Client: The target is the anti-sigma factor antagonist from Amycolatopsis: MTVAVERLGRTVVLVVDGDVDLSTAPELHRAIESALDAGPRRLVVDLTLVRFLNSAGLEVLLAARRRAGQDTDLRLVATTRAVWRPLQVTRLHEELVIHASLPAAIAAPSSTGDEAATGG

The starting nanobody, numbered sequentially along its chain, is: QVKLEESGGGLVQAGGSLRLSCAASGRTFSIDLMGWFRQTPGKERELVAAIGTDDGNTHYADSVKGRFTISRDNAKSTVYLQMNSLKPEDTAVYYCAANLDPDIPFYWGPGTQVTVSS

Structure prediction before any mutation:
Amino acid sequence: MTVAVERLGRTVVLVVDGDVDLSTAPELHRAIESALDAGPRRLVVDLTLVRFLNSAGLEVLLAARRRAGQDTDLRLVATTRAVWRPLQVTRLHEELVIHASLPAAIAAPSSTGDEAATGG
Amino acid sequence: QVKLEESGGGLVQAGGSLRLSCAASGRTFSIDLMGWFRQTPGKERELVAAIGTDDGNTHYADSVKGRFTISRDNAKSTVYLQMNSLKPEDTAVYYCAANLDPDIPFYWGPGTQVTVSS
């Protein structure tokens, strides 16, 4: 498993490649904590290249949500059944904001800000 | 509060080059990100390239890495997209985009057509 880190303004993107399980979850946890320590307004965890996600990985994501709190807007990118299924079964998809693509995760406003520009 | 105006689109032969410009006006000192998205009919907008205004960090879509370069003129709040080795697949409407913060909706330009003929 590898984690690539990209800072883009007040957004940090973590691109996770590989399997997230008991042996690799500590590495993902450290990458997330390091990114949150930088104080970004948004953290995007891109799971598009994740092929396997078990309970150890889910606990890391839940801890990330708790650590981010209201200070950092945590977003996930998830496209595969290998990632979506575990999130749905545990109902973590209800606590996490999940996008189908990285552009969507970068561009989406908060729910409080997306009522602009009705144009009439 | 931020207005974006693109220029530089047009028709070009495959293998050619084009440079897009986007001028921002309004609250430009507050801009967090600027960049380019593209869209073909019936498809979602695709991120092409983005640049952070404070530190100049960049991000590129895999499909354009090594061919496209985003850059920024600090003095004018203008970003450029240098597009080299153009392919017919690059044909799209290109939109300049900017936000003041990740939680605020992007401002979008009206778009400029890029057409790459074979």
């Amino acid at each position: 498993m590898t984690v690539a880190v990209e800072r883009l303004g007040r957004t940090v993107v973590l691109v996770v490649d590989g399997d997230v399980d008991l042996s690799t979850a500590p590495e993902l946890h450290r990458a997330i904590e390091s990114a949150l320590d930088a104080g970004p307004r948004r953290l995007v965890v891109d799971l598009t290249l994740v092929r396997f996600l078990n309970s150890a990985g889910l606990e890391v994501l839940l801890a990330a949500r708790r650590r981010a709190g209201q200070d950092t807007d945590l977003r996930l990118v998830a496209t595969t059944r290998a990632v979506w299924r575990p999130l749905q079964v545990t109902r973590l998809h209800e606590e996490l904001v999940i996008h189908a693509s990285l552009p969507a995760a970068i561009a989406a406003p908060s729910s409080t800000g997306d009522e602009a520009a009705t144009g009439g | 509060q931020v207005k974006l105006e693109e220029s530089g689109g047009g028709l070009v032969q495959a293998g050619g080059s084009l440079r897009l410009s986007c001028a921002a006006s309004g609250r430009t000192f507050s801009i967090d990100l600027m960049g380019w998205f593209r869209q073909t009919p019936g498809k979602e907008r695709e991120l092409v390239a983005a640049i952070g205004t404070d530190d100049g960090n960049t991000h590129y879509a895999d499909s354009v890495k090594g061919r496209f370069t985003i850059s920024r003129d600090n003095a004018k709040s203008t970003v450029y997209l240098q597009m080299n080795s153009l392919k017919p697949e690059d044909t799209a409407v290109y939109y300049c985009a900017a936000n003041l913060d990740p939680d605020i909706p992007f401002y979008w330009g009206p778009g400029t057509q890029v057409t790459v003929s074979s």

Consultant: Every structure and outcome here is a computed prediction, with no laboratory measurement behind it.

Client: What does L33Y/A50Y/P105L do to the starting design?

Consultant: The binder's L33 in CDR1 and A50 in CDR2 both rest against target L8, while P105 in CDR3 lies on target P109. The modelled interface deteriorates sharply, leaving no reliable pose. Two tyrosines may crowd the space around that one leucine, though the proline change could also matter.

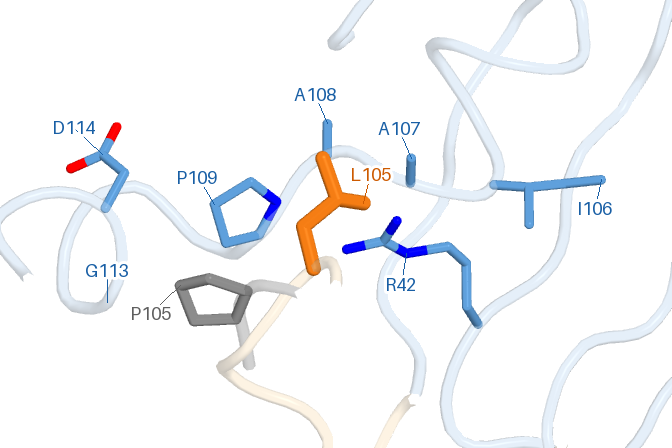
P105L overlaid on the starting pose near target A107, A108 and P109, with the old side chain gray, the new one orange and target residues blue. Each close-up shows one of several predicted models, with close polar atoms joined by dashes; the description keeps to bonds found in a majority of the models.

Client: How about H59K/F106L?

Consultant: Binder H59, in CDR2, hydrogen-bonds to target E6 and touches L8. Binder F106, in CDR3, covers target I106 and A107. Predicted affinity falls steeply, and the binder's placement becomes uncertain. Lysine might seem a natural partner for E6, but both changes remove a ring, which may cost useful packing.

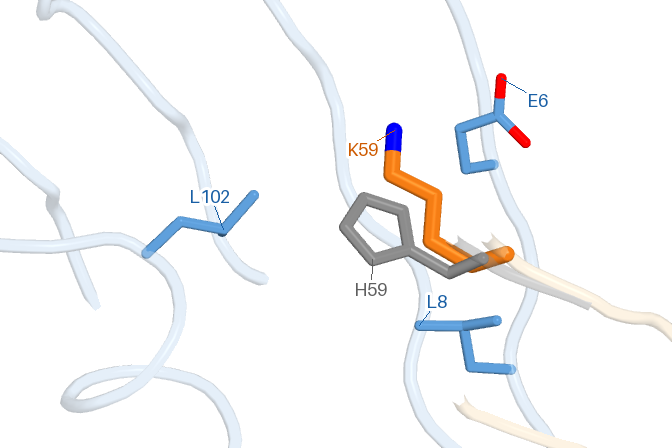
H59K beside target E6, L8 and L102.

Client: What happens with N57R/D103E?

Consultant: In CDR2, N57 hydrogen-bonds to the backbone of target R7. In CDR3, D103 forms salt bridges with target R41 and R42 and a backbone hydrogen bond with S110, but sits near the like-charged D73. This variant is predicted to bind far more weakly, with no dependable pose. Arginine beside R7 could be repelled, and the longer glutamate might aggravate the conflict with D73.

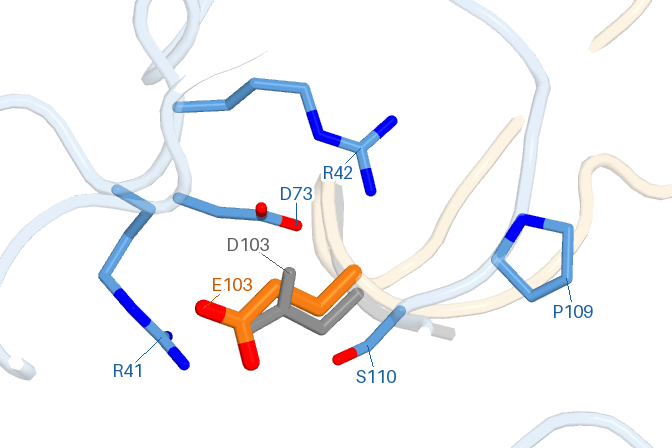
D103E among target R41, R42, D73 and S110.

Client: And L33V/G52T/H59Y?

Consultant: Binder L33 and H59 both contact target L8, with H59 also bonding to E6, while G52 in CDR2 only grazes target L8 and G9. The combination is predicted to impair binding severely, and no convincing pose emerges. Valine may reach L8 poorly, or threonine may not fit where glycine sits, but the three effects cannot be separated.

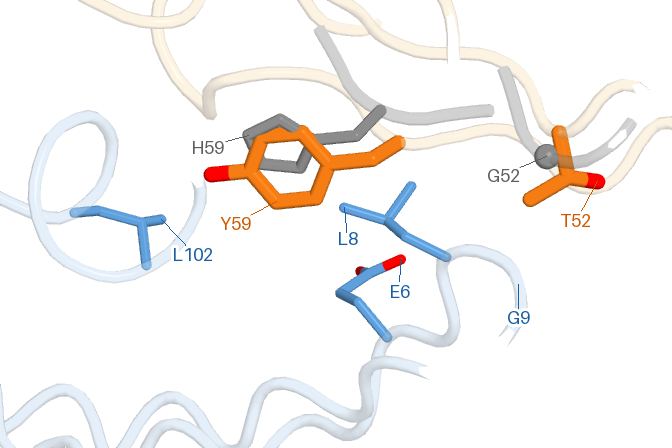
H59Y and G52T with target E6, L8, G9 and L102.

Client: What comes of D32T/T58F/H59A?

Consultant: D32, in CDR1, lies against target G9 and R10 and hydrogen-bonds to the R10 backbone. Binder T58 just brushes target L8, and H59 meets E6 and L8. Here the modelled interface deteriorates badly, without a trustworthy pose. Removing an acid beside an arginine, along with the ring at binder position 59, plausibly weakens two footholds at once.

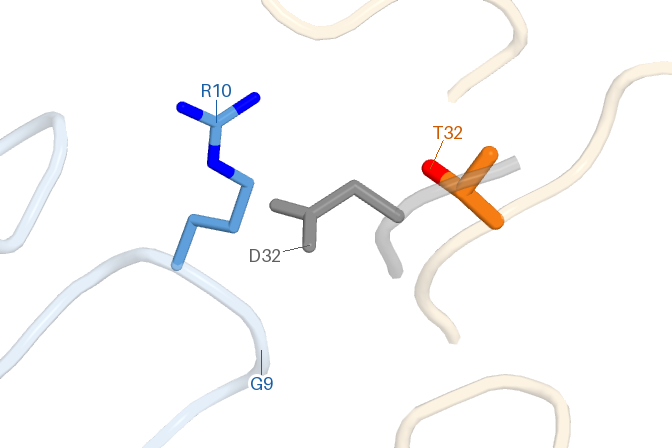
D32T next to target G9 and R10.

Client: Where does L33I/H59Y/D103S leave things?

Consultant: Binder L33 touches target L8, H59 touches E6 and L8, and D103 sits among target R41, R42, D73 and S110. Predicted affinity rises, and this design becomes the incumbent, carrying all three changes forward.

Binder I33 still meets L8. Y59 gives up the E6 bond but spreads over target L8, L102 and I106, a nonpolar patch suited to an aromatic ring. Binder S103 keeps the backbone bond to S110, losing both the salt bridges and the repulsion from D73. Broader packing and charge relief could each contribute. Since H59Y also appears in round four, its company evidently matters.

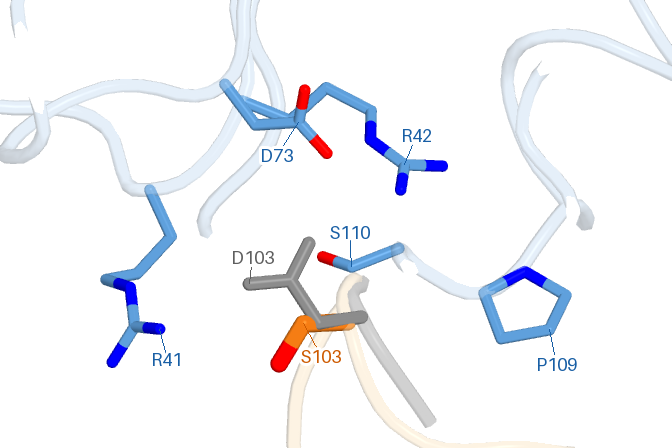
D103S with target R41, R42, D73 and S110.

Client: Starting from that incumbent, what about Y59W/P102I?

Consultant: Binder Y59 covers that nonpolar patch. Binder P102, in CDR3, lies against target R10, R41 and R42, with its backbone bonded to R42. The pair is predicted to bind much more weakly. W59 adds target P103, and binder I102 gains a backbone bond to target S110, but the R10 contact and R42 bond disappear, as does binder S103's bond to S110. The larger residues may displace the loop, although the contacts hardly explain so large a drop.

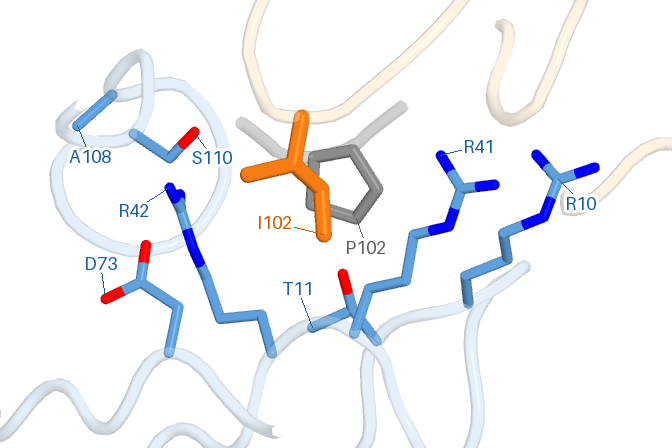
P102I near target R10, R41, R42 and S110.

Client: How does T58K/Y59E/F106Y fare?

Consultant: Binder T58 is at the fringe of target L8, Y59 covers target L8, L102 and I106, and F106 rests on target A107. Predicted affinity drops a long way, and no pose is credible. Glutamate is a likely culprit, since it would bring a charge onto nonpolar surface and near target E6, but it is not tested alone.

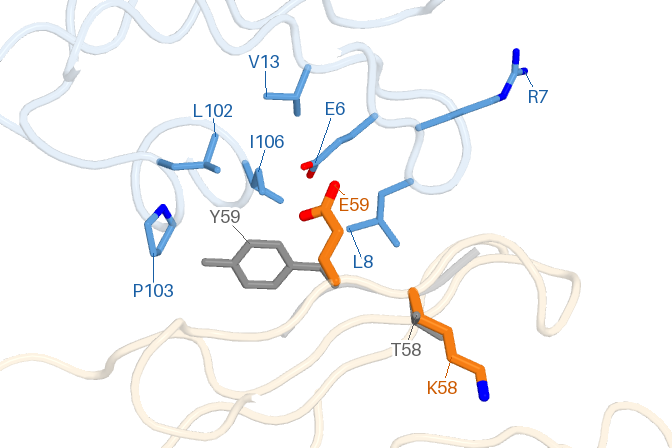
Y59E and T58K overlaid on the incumbent's pose, with target E6, L8, L102 and I106.

Client: What of D32Y/N57F/Y59W?

Consultant: Binder D32 and N57 hydrogen-bond to the target backbone at R10 and R7 respectively, and Y59 occupies the patch by target L8. These changes are predicted to impair binding heavily, with the binder's position unresolved. Replacing two small polar side chains with rings probably sacrifices those bonds, and tryptophan adds further bulk.

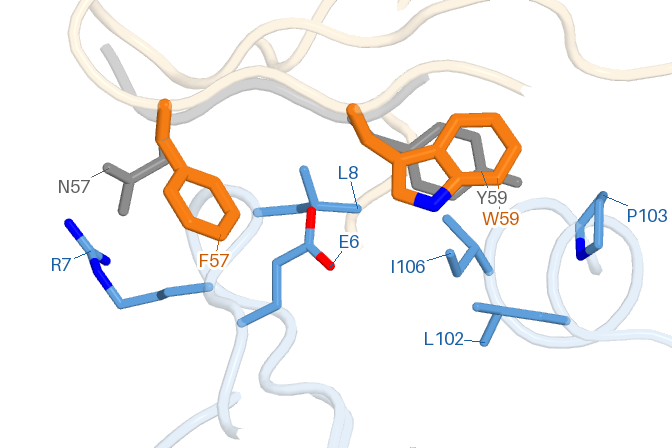
Y59W and N57F beside target R7, L8, L102 and I106.

Client: And I104L/F106W?

Consultant: Both are in CDR3, where I104 makes only glancing contact with target P109 and F106 sits on target A107. The modelled interface improves, so the incumbent takes on both changes.

Binder W106 keeps the packing and adds a hydrogen bond to the A107 backbone, which tryptophan's ring NH can donate and phenylalanine cannot. That is the likeliest explanation, though L104, with no lasting target contact, could help shape the loop. Elsewhere, binder D32 regains target G9, while S103 loses its bond to target S110 and P105 leaves target P109.

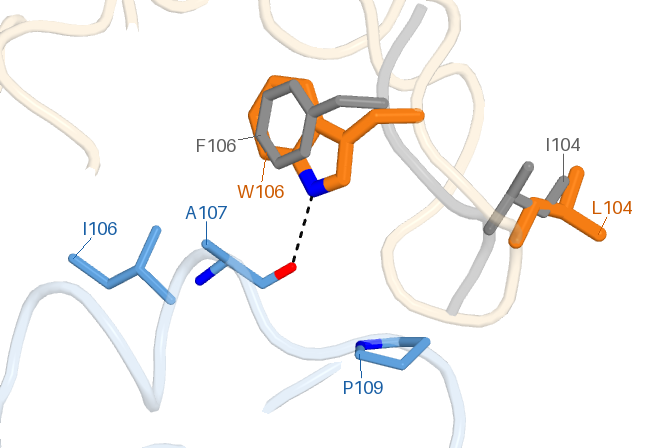
F106W and I104L with target I106, A107 and P109.

Client: What does Y59H/P102Y do?

Consultant: Binder Y59 now lies on target L102, P103 and I106, while binder P102 contacts target R41 and R42 and bonds to R42 through its backbone. Predicted affinity falls markedly. The pose shifts, leaving H59 on target L8 alone. Binder Y102 touches R42 and hydrogen-bonds to target T11 and the backbones of I106 and S110. Its ring may gain those bonds only by pushing the binder out of a better arrangement.

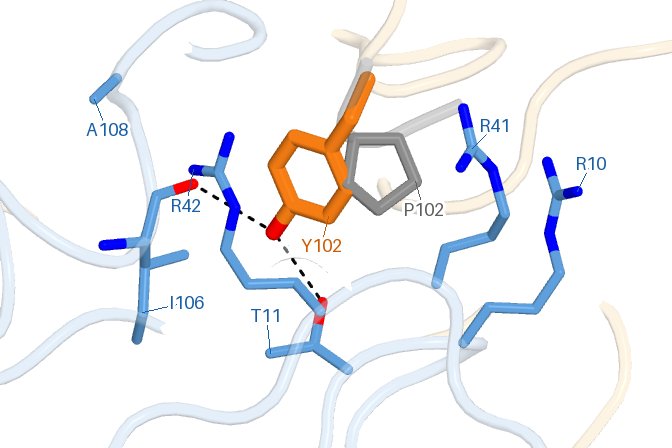
P102Y among target T11, R41, R42 and I106.

Client: How about D55T/Y59F/D101Y?

Consultant: D55, in CDR2, hydrogen-bonds to the backbone of target G9. Y59 covers target L102, P103 and I106, and D101, in CDR3, forms salt bridges with target R10 and R41. Predicted affinity is essentially unchanged, so the incumbent stays.

Binder F59 keeps the patch and adds target L8, suggesting the hydroxyl is dispensable. Y101 lies against both arginines and hydrogen-bonds to R41, while binder S103 gains bonds to target D73 and S110. These gains may offset the lost salt bridges, T55's lack of steady contact and N57's departure from target R7.

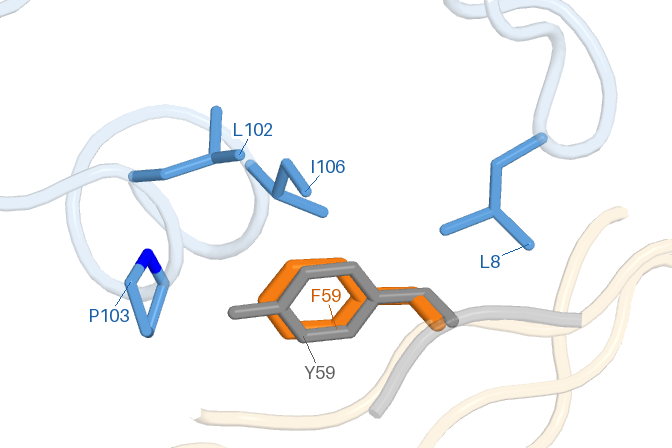
Y59F against target L8, L102, P103 and I106.

Client: What happens with Y59L/P102L?

Consultant: Binder Y59 rests on target L102, P103 and I106, and binder P102 on target R41 and R42. The variant is predicted to bind more weakly. Both leucines keep those partners, but the pose moves, and the backbone bond from binder position 102 switches from R42 to S110. Leucine may fit the arginines awkwardly or cover the patch less well than a ring.

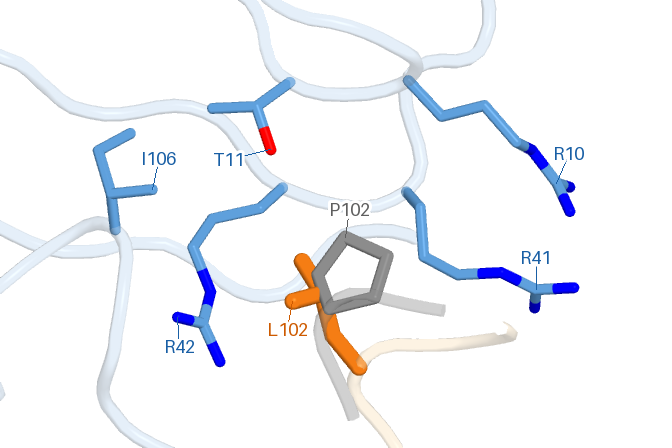
P102L near target R10, T11, R41 and R42.

Client: And D32P/Y59G?

Consultant: Binder D32 touches target G9 and holds R10 through both a salt bridge and a bond to its backbone, while Y59 fills the nonpolar patch. The modelled interface deteriorates drastically, with no settled pose. Proline cannot supply the charge and glycine has no side chain to pack, so either loss could be responsible.

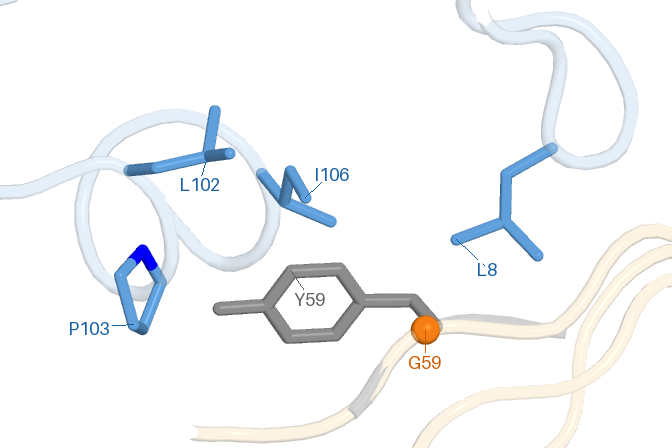
Y59G overlaid on the incumbent's pose, with target L8, L102, P103 and I106.

Client: What about restoring two starting residues with I33L/Y59H?

Consultant: Binder I33 contacts target L8, and Y59 contacts target L102, P103 and I106. The modelled interface holds about level, and the incumbent remains. L33 still meets L8, and H59 reaches target L102 and I106. Binder L47 gains target A107, while A50 loses L8.

Histidine therefore seems adequate in this setting. That points toward P102Y as the problem in round eleven and hints that D103S matters in round six, although the backgrounds differ.

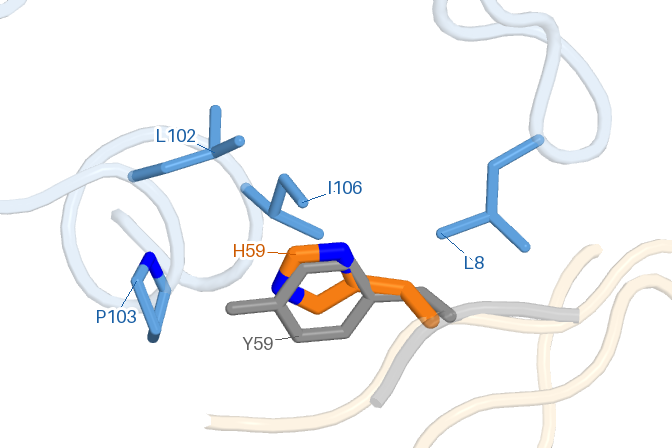
Y59H beside target L8, L102, P103 and I106.

Client: How does A50P/L100I turn out?

Consultant: Binder A50 touches target L8, and the backbone of L100, in CDR3, hydrogen-bonds to target R10. The pair is predicted to impair binding greatly. P50 still meets L8 and binder L47 gains target A107, but I100 loses the bond and scarcely reaches R10. Isoleucine's branching may alter the loop's backbone, or proline may distort the strand leading into CDR2.

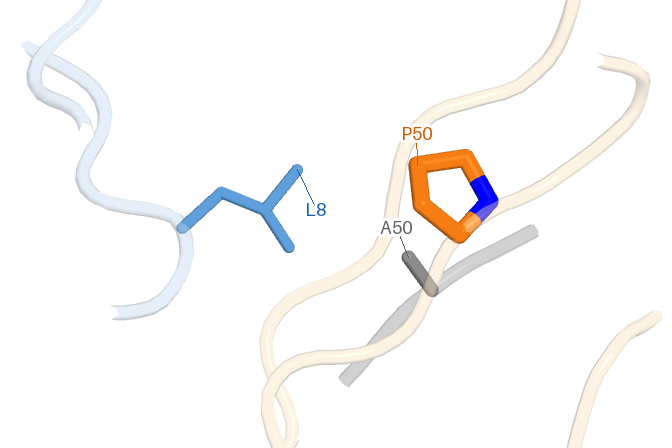
A50P against target L8.

Client: What comes of F29S/P102V?

Consultant: F29, in CDR1, has no persistent target contact. Binder P102 lies on target R41 and R42, with its backbone bond to R42. This design is predicted to bind more tightly and becomes the incumbent, keeping both changes.

Binder V102 stays on both arginines and bonds to the S110 backbone instead, while S29 remains out of contact. Isoleucine, leucine and tyrosine make that S110 bond too, so it cannot be the whole explanation. Valine's smaller size may allow the bond without crowding, though an indirect contribution from F29S remains possible.

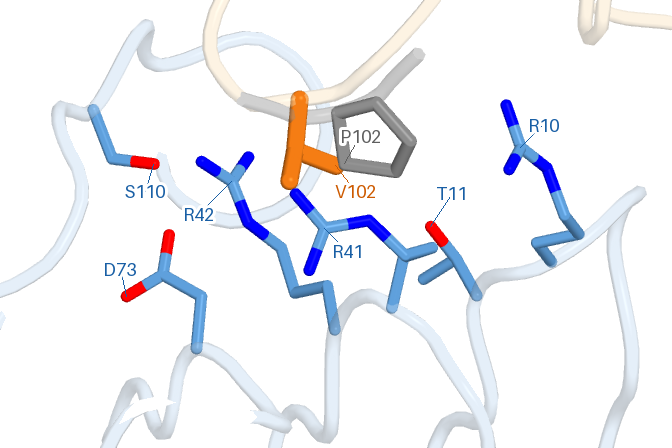
P102V among target R10, R41, R42 and S110.

Client: And A50R/D55T?

Consultant: Binder A50 sits against target L8, and D55 now only skims target L8 and G9. Predicted affinity plunges, and no reliable pose remains. Because D55T is part of a neutral combination in round twelve, suspicion falls on arginine, which is long and charged for a snug nonpolar site.

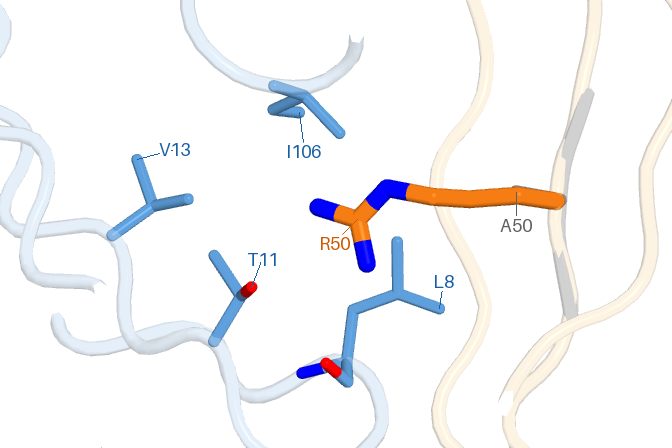
A50R overlaid on the incumbent's pose, with target L8, T11, V13 and I106.

Client: Which design is best overall?

Consultant: The incumbent from round seventeen, carrying F29S/L33I/H59Y/P102V/D103S/I104L/F106W, is predicted to bind far more tightly than the start, with a confidently modelled interface. Its sequence is: QVKLEESGGGLVQAGGSLRLSCAASGRTSSIDIMGWFRQTPGKERELVAAIGTDDGNTYYADSVKGRFTISRDNAKSTVYLQMNSLKPEDTAVYYCAANLDVSLPWYWGPGTQVTVSS

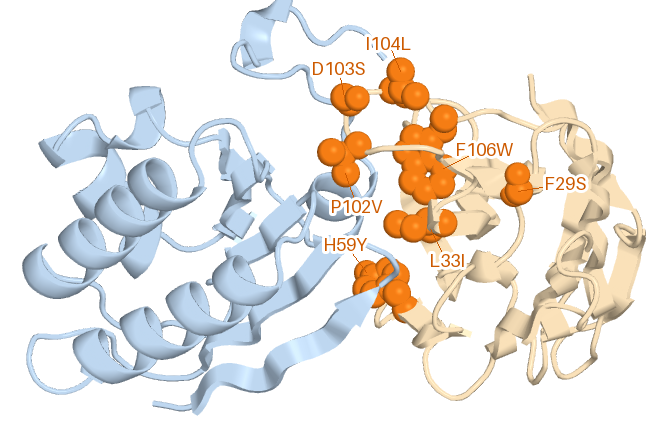
The whole final complex, with the target pale blue, the binder pale orange and side chains that differ from the start as orange spheres.

Client: So what does this target want from a binder?

Consultant: The predictions favor nonpolar cover for target L8 and the helix bearing L102, P103, I106 and A107. On the binder, that means isoleucine or leucine at 33, a small alanine at 50, and tyrosine, phenylalanine or histidine at 59. Tryptophan at 106 adds a bond to target A107, with framework F37 and L47 packing alongside.

Around target R10, R41 and R42, they favor binder D32, the backbone bond from L100, aspartate or possibly tyrosine at 101, and a compact valine at 102. Neutral serine at binder position 103 appears to suit the neighborhood of target D73.

They disfavor bulk or proline at binder position 50, residues larger than valine at 102, loss of the acid at 32, large replacements for N57, and charged, tiny or oversized residues at 59. Because every round combines changes, these preferences remain inferences.